Client: What is the target, and where does the binder sit?

Consultant: It is a winged helix-turn-helix domain-containing protein from Bacteroidales, possibly just one domain of it. The site is a largely hydrophobic helix face and the neighboring strands, with charges around the rim.

Client: Here is the target: MLKNDIGINAGVIWQILSEQEQLSLREIGELTNYKDVMIFYALGWLAREHKIKFLIREDITYVELVNSFNERYY

And the starting design, an 83-residue minibinder: NPLSSSTKKKAKKQLKKIRKLAKKFKKDKSSKSFEKLVKAMEKLIEIYNKELEKSPSKDKAEIAQIFVTAVAKFIDLLDELLD

Computed backbone of the complex, before any changes:
């Protein structure tokens, strides 16, 4: 079922982001081998749960976890 | 708003189509109307992804946020419709 697949793939992307702190859209594709459509479905799932934000560093778009914003493990 | 005029227009049309198909699915609950709704959303995703690939780097984060917000709203719609 599409919604379940989105939730599962969102969990995978969430796990990778918690390990790597910050990933570009390209890096997410390389690590997961997901098609772009499914990456954006999964990012939409995480955004719906208020778990991610986007930022630009050195002209590259990155994704990071909101709860890891300046408060990683301190 | 960093979306091109062309993309804004395409996205508006596609969002209207998605709303219509959501109403149809809510009414008939058929797997066929659900498949049409999901395909219409996949088309919106393709429209935004194409824009994201083409856009200047300075705009990409904001475009990605717009795109992901639209996807998030569609997932909320699915929760409502499948409830």
């Amino acid at each position: 079922m599409l919604k379940n697949d989105i939730g599962i793939n969102a969990g995978v992307i969430w796990q990778i982001l918690s390990e790597q702190e910050q990933l570009s859209l390209r890096e997410i594709g390389e690590l997961t081998n997901y098609k772009d459509v499914m990456i954006f479905y999964a990012l939409g799932w995480l955004a719906r749960e208020h778990k991610i934000k986007f930022l630009i560093r050195e002209d590259i778009t990155y994704v990071e976890l909101v709860n890891s914003f300046n408060e990683r493990y301190y | 708003n960093p979306l091109s005029s062309s993309t804004k227009k395409k996205a508006k049309k596609q969002l209207k189509k998605i709303r219509k198909l959501a109403k149809k699915f809510k009414k008939d609950k058929s797997s066929k109307s659900f498949e049409k709704l999901v395909k219409a959303m996949e088309k919106l995703i393709e429209i935004y992804n194409k824009e994201l690939e083409k856009s200047p780097s300075k705009d990409k984060a904001e475009i990605a946020q717009i795109f992901v917000t639209a996807v998030a709203k569609f997932i909320d719609l699915l929760d409502e419709l499948l409830d």

Consultant: The binder's second and third helices lie across target V37, F40, Y41, G44 and W45, reaching F54 and I56 on one side and K3 and R48 on the other. The structures are models, so every effect on binding is a prediction rather than a measurement. Each candidate is built from, and compared with, the best design so far, which we call the template.

Client: Would a variant with V38P, E42M and I75V be a stronger or a weaker candidate?

Consultant: Far weaker, the prediction suggests. In the template, V38 touches target L2, E42 grazes target Y41, and I75 rests on target W45 and R48. The candidate cannot be placed reliably on the target. Proline may disrupt the second helix, but no single mutation can take the blame.

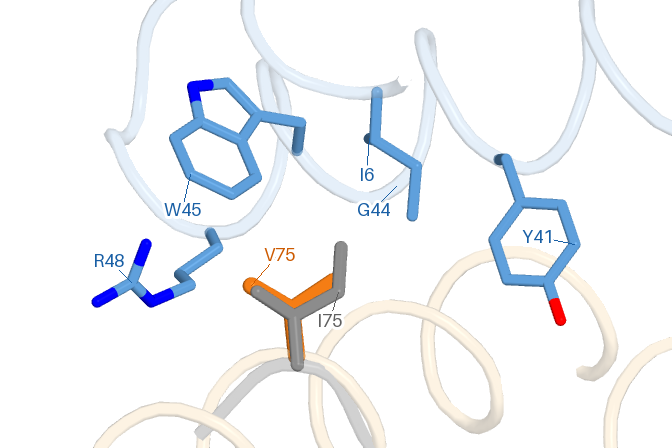
I75V near target Y41, W45 and R48, with the old side chain gray, the new one orange and target residues blue. The close-ups each come from a single predicted structure, whose polar contacts are dashed; a bond that most other predictions lack is treated as absent in the text.

Client: With F67L, is binding tightened or loosened?

Consultant: Tightened greatly, by the look of the model, and this becomes the template. Both side chains reach from the third helix to target F40. With leucine, binder I45 and V71 also meet that ring, and E42 meets target V37. The smaller residue may let both helices settle closer.

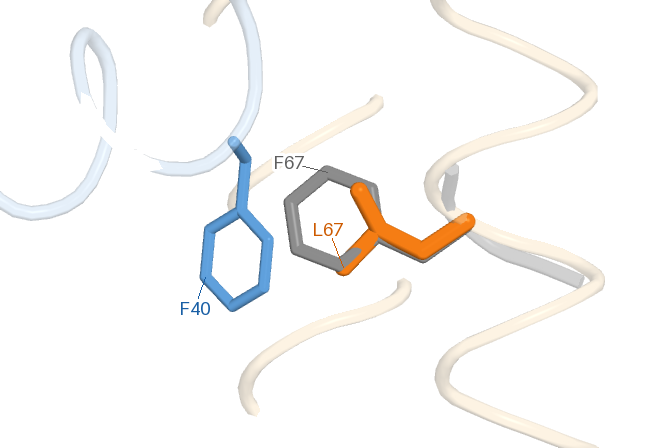
F67L beside target F40.

Client: Should I45Y be avoided?

Consultant: Yes, predicted binding drops. I45, in the second helix, spans target V37, F40 and Y41. Tyrosine adds a hydrogen bond to the backbone of V37 but loses Y41, as does binder F74. The new bond apparently cannot repay the disturbed packing.

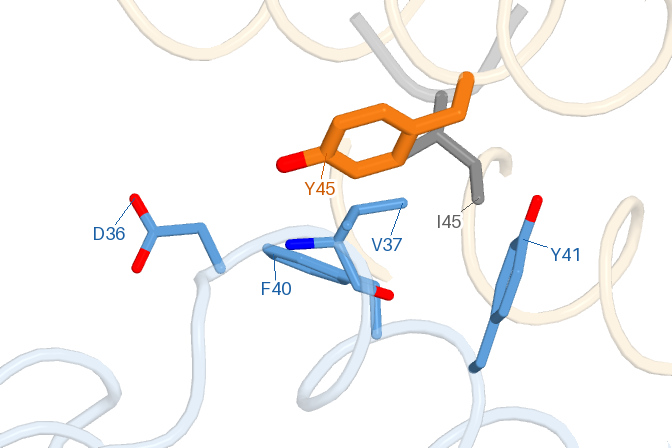
I45Y among target D36, V37, F40 and Y41.

Client: What would you expect from K60F?

Consultant: Expect weaker binding. K60, in the third helix, only brushes target I56 and T61, whereas phenylalanine lies against target L25 and T61. However, binder V68 loses target A47, so a gain at the edge may cost some fit in the center.

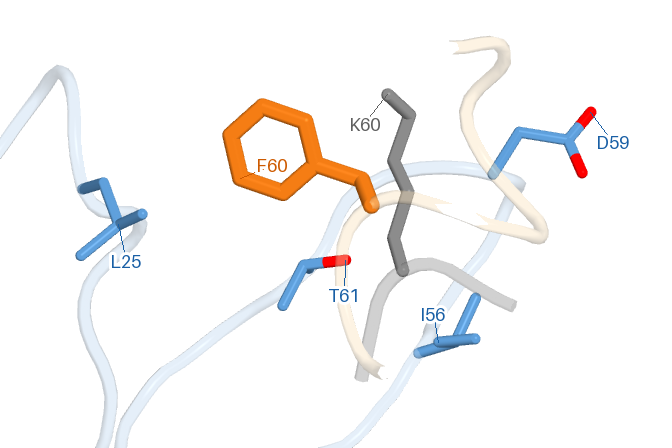
K60F with target L25, I56, D59 and T61.

Client: Which way does affinity move with V71Y?

Consultant: Sharply downward, as computed. V71, in the third helix, nestles against target F40, Y41 and G44. The candidate has no dependable bound arrangement. Glycine lets a helix approach closely, probably leaving no room for a tyrosine ring.

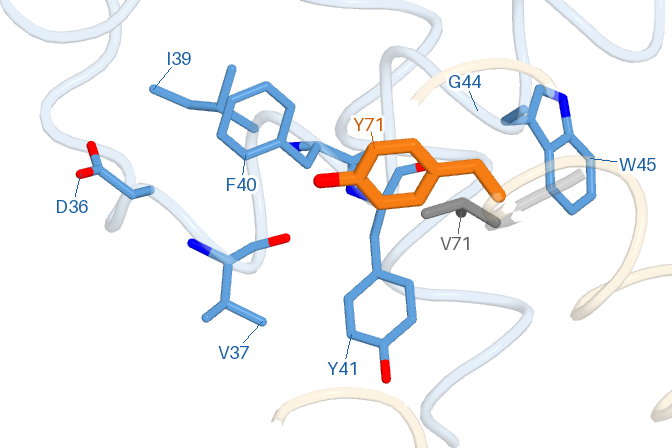
V71Y laid onto the earlier design's pose, near target F40, Y41 and G44.

Client: If the binder carried A61V, would binding get stronger?

Consultant: Yes, it is predicted to, and A61V joins F67L in the template. Alanine, early in the third helix, touches target F54 and I56. Valine keeps both and adds L55, while binder K60 gains target I56 and binder V68 gains target G44. Its extra methyl groups seem to fill space against the strand.

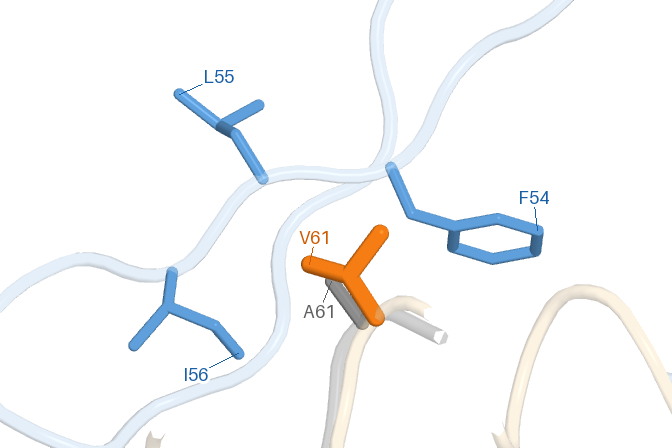
A61V against target F54, L55 and I56.

Client: Would V68I make a stronger or a weaker candidate?

Consultant: Weaker, it seems from the model. V68, midway along the third helix, fits among target L43, G44, A47 and F54. Isoleucine retains only L43 and F54, and binder I45 and L52 lose target V37 and F40, respectively. One added carbon may be enough to prop the helices away.

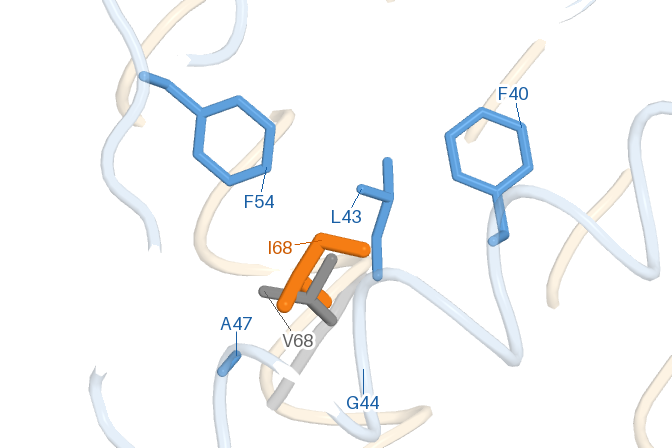
V68I among target L43, G44, A47 and F54.

Client: Do V38F, I45M and A64Q together tighten or loosen binding?

Consultant: They loosen it greatly in the prediction. Position 38 trades target L2 for M1, I6 and Y41, methionine keeps the partners of I45, and position 64 adds target T61 to F54. Meanwhile, binder V68 loses target G44 and A47, and binder L52 loses target F40. Those losses may outweigh the gains, though the three effects cannot be separated.

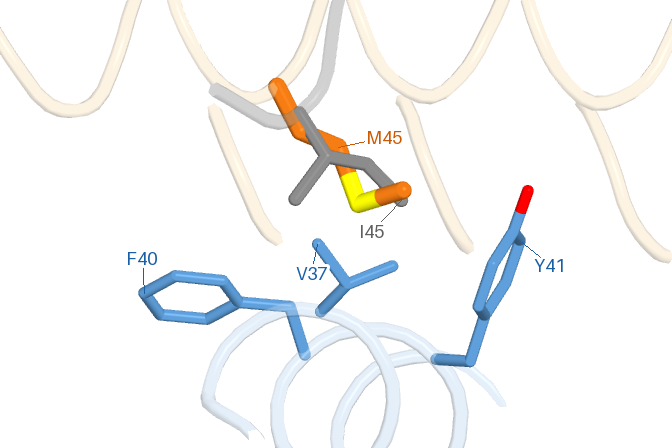
I45M with target V37, F40 and Y41.

Client: Is L78F a mutation to avoid?

Consultant: Yes, computed binding falls. L78, late in the third helix, skims target L2, while phenylalanine skims target K3 instead, and binder D79 stops packing against that lysine. The ring appears to find no useful hydrophobic surface.

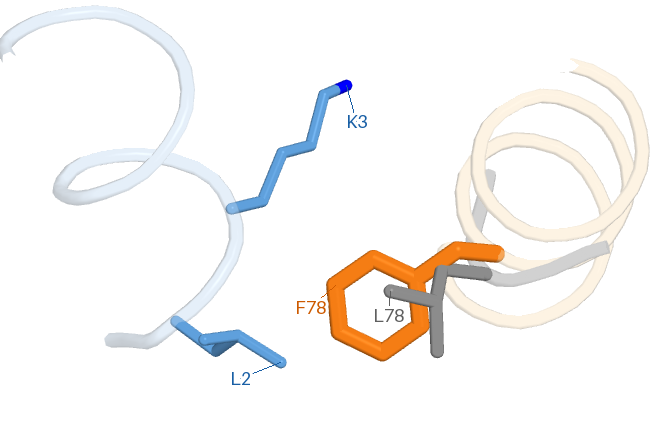
L78F near target L2 and K3.

Client: What should I expect from K29R, M41F and L67F?

Consultant: Expect much weaker binding, with no trustworthy placement on the target. In the template, loop residue K29 has no lasting contact, M41 leans on target Y41, and L67 on target F40. Undoing F67L probably contributes, but the other mutations' shares are unknown.

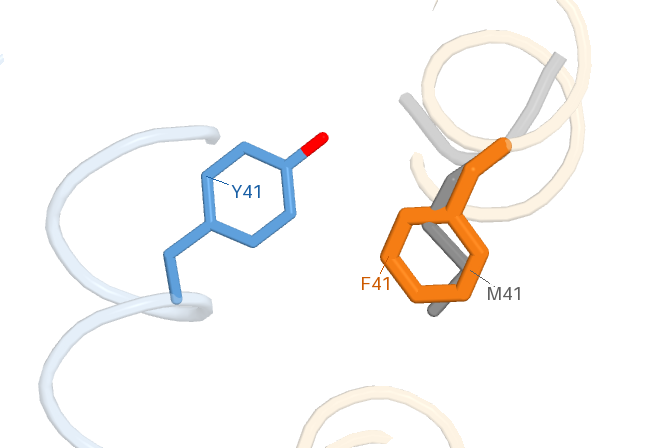
Binder M41F beside target Y41.

Client: Where does affinity go with L67V?

Consultant: Downward, in the model. Valine touches target F40 just as leucine does, so the contacts do not explain it. With phenylalanine also poorer here, leucine may offer the best balance of reach and bulk.

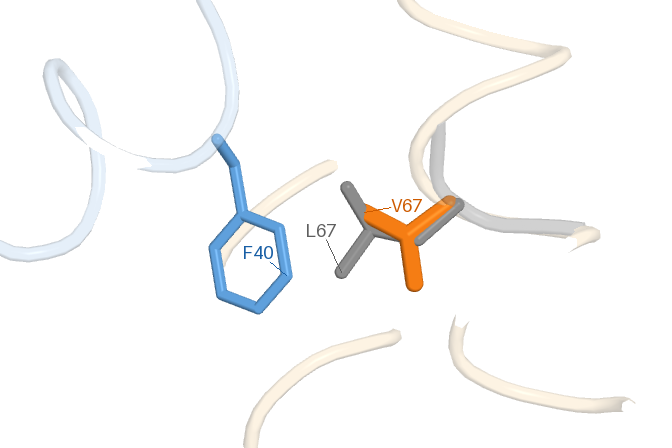
L67V beside target F40.

Client: If the binder carried I45W, would it bind more strongly?

Consultant: No, binding is expected to weaken. Tryptophan keeps target V37 and F40 but exchanges Y41 for D36. As with tyrosine, binder E42 loses target V37 and binder N49 loses target F40, suggesting that large rings here unsettle the second helix's fit.

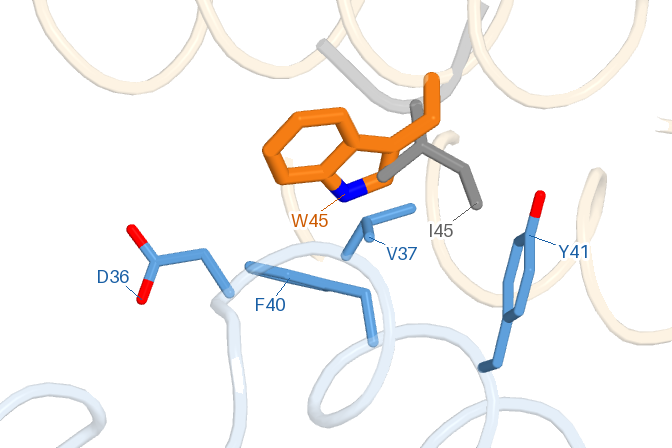
I45W among target D36, V37, F40 and Y41.

Client: Is the E46D candidate stronger or weaker?

Consultant: Neither; it is predicted to be about equivalent, so the template stays. Neither acid at this second-helix position holds a steady contact with the target, which probably explains the indifference.

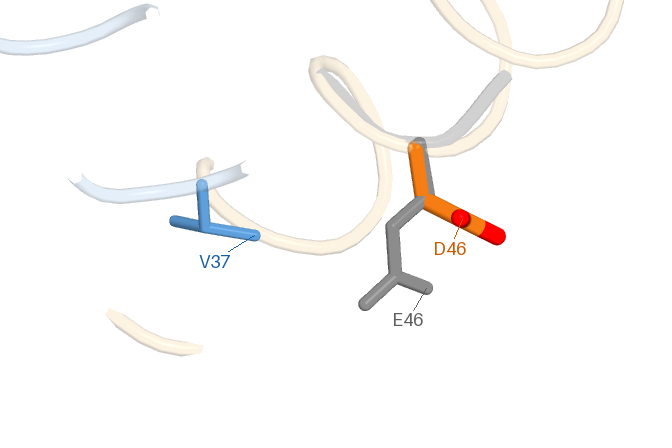
E46D with target V37.

Client: With I45V, P56I and D76A, is binding tighter or looser?

Consultant: Far looser, going by the model. Valine keeps target V37 and F40 but loses Y41, as does binder F74. Loop position 56, previously without a stable contact, just grazes target D59. Alanine removes the salt bridge from binder D76 to target R48. Either the lost packing or the lost charge pair could matter.

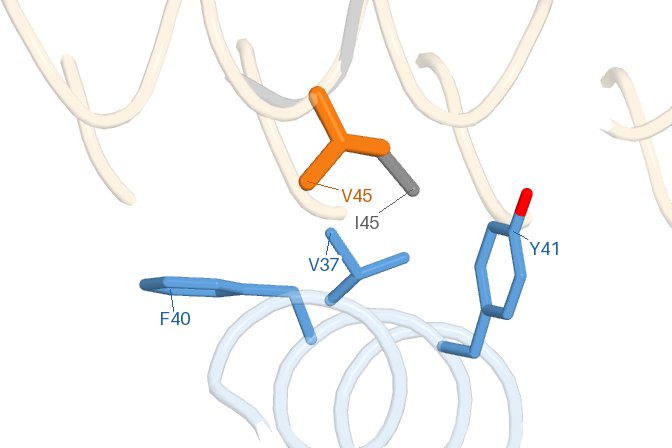
I45V with target V37, F40 and Y41.

Client: Should the combination of E42D, Q65N and I75L be avoided?

Consultant: No, it boosts predicted binding, and all three enter the template. Aspartate keeps the contact with target V37 and adds a hydrogen bond to target Y41. Position 65 still only brushes target F54, and leucine covers target W45 and R48 as isoleucine did. Binder D79 loses its packing against target K3 but keeps the salt bridge. The hydrogen bond is a plausible cause, though no candidate isolates it.

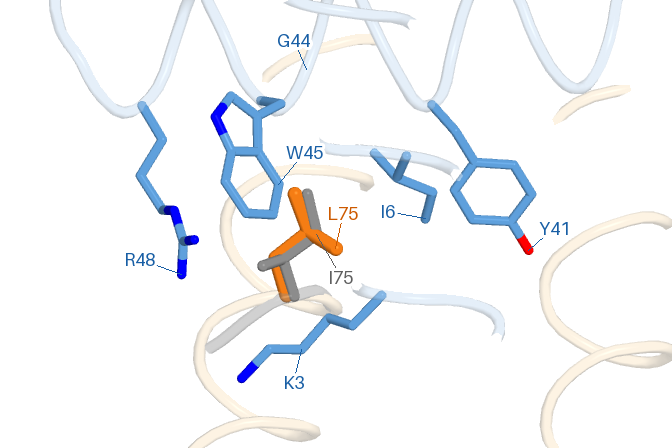
I75L near target Y41, W45 and R48.

Client: What would you expect if A72G were applied?

Consultant: Expect roughly unchanged binding, and the template keeps alanine. A72, in the third helix, rests against target R48, while glycine hardly reaches target G44 or R48. That methyl group seems to contribute little.

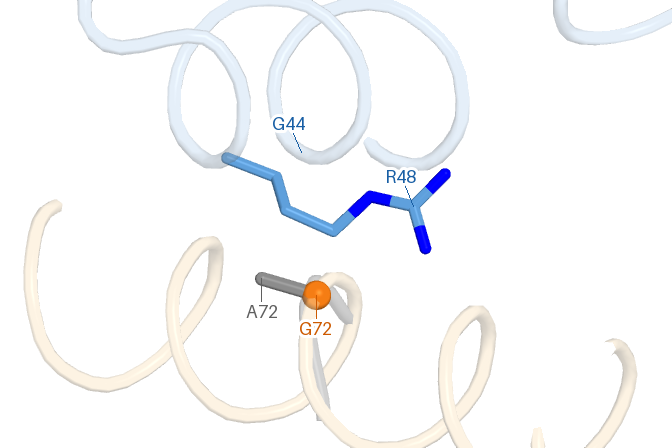
A72G near target G44 and R48.

Client: In which direction does D79E move affinity?

Consultant: Nowhere much; computed affinity stays put, and D79 remains. Both acids, near the end of the third helix, form salt bridges with target K3 and R48. Glutamate also packs against K3, but the extra length brings no evident benefit.

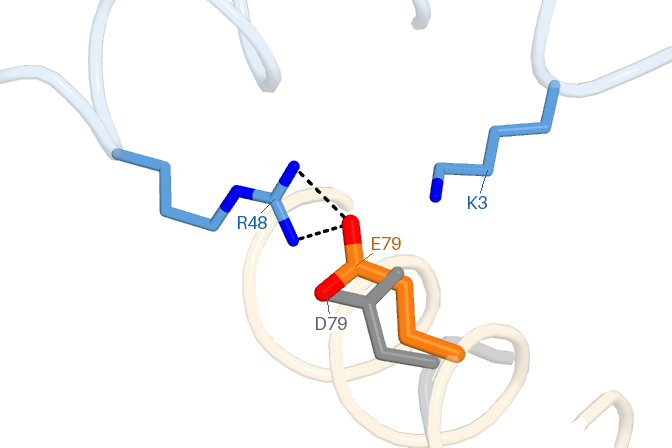
D79E with target K3 and R48.

Client: If the binder carried A64V, D76P and D79K, would binding strengthen?

Consultant: No, it is predicted to weaken greatly. Valine adds target T61 to F54. Proline touches target R48 and lysine touches target K3 and W45, but the salt bridges from both positions vanish. Despite gains elsewhere, binder V68 loses target G44 and A47, and binder L52 loses target F40. Charge repulsion, a distorted helix and crowding at position 64 could each contribute.

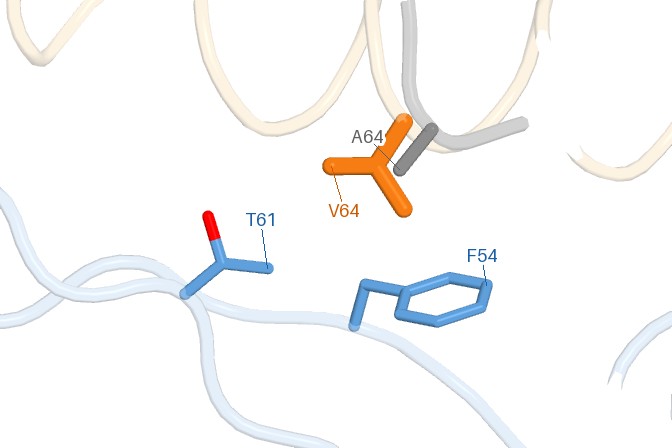
A64V beside target F54 and T61.

Client: Would V61L give a stronger or a weaker candidate?

Consultant: Neither; modeled binding is about the same, and valine stays. Leucine keeps target F54 but gives up L55 and I56. Binder S57 gains a hydrogen bond to the backbone of target D59, and binder K60 packs against that residue, which may compensate.

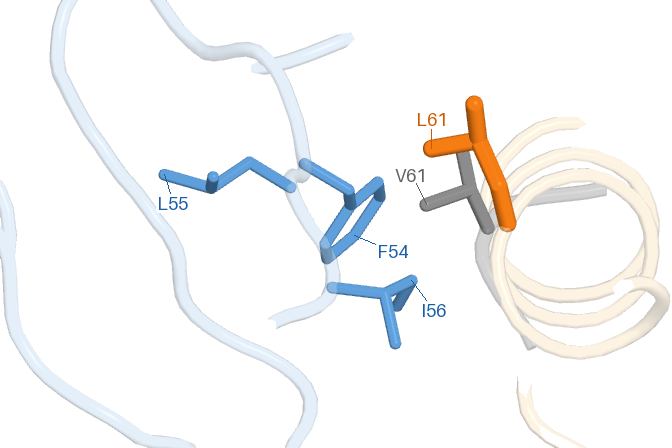
V61L with target F54, L55 and I56.

Client: Which design comes out best overall?

Consultant: The one carrying E42D, A61V, Q65N, F67L and I75L. It is predicted to bind far better than the start, with a confidently modeled interface. Its sequence is: NPLSSSTKKKAKKQLKKIRKLAKKFKKDKSSKSFEKLVKAMDKLIEIYNKELEKSPSKDKVEIANILVTAVAKFLDLLDELLD

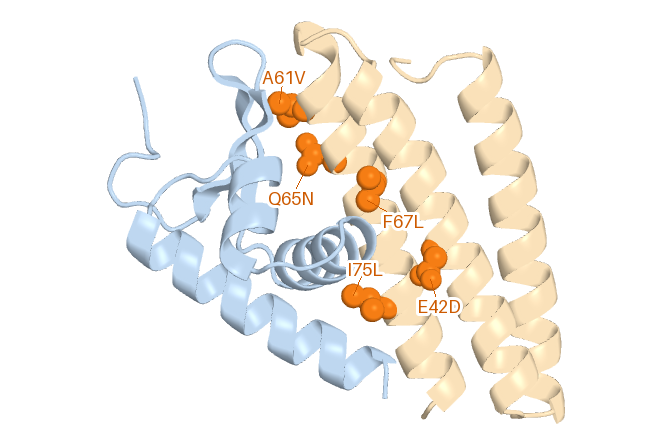
The final complex, with the target pale blue, the binder pale orange and side chains that differ from the start as orange spheres.

Client: So what does this target want from a binder?

Consultant: The predictions favor closely sized aliphatic side chains in the center: isoleucine at 45 across target V37, F40 and Y41, leucine at 67 on target F40, and valines at 68 and 71 around target G44. Against the strand bearing target F54, position 61 does better with valine than alanine, and about equally well with leucine.

Around that center, the favored design has aspartate at 42 bonding to target Y41 and leucine at 75 over target W45, though their separate worth is unknown. Acids at 76 and 79 pair with target R48, and the one at 79, whether aspartate or glutamate, also reaches target K3. Removing those charges, like adding proline to a helix, looks risky, although that evidence comes only from combined mutations.

The predictions argue most directly against aromatic rings at binder positions 45, 60, 67, 71 and 78, against enlarging V68, and against shortening L67. They favor a snug fit over extra bulk.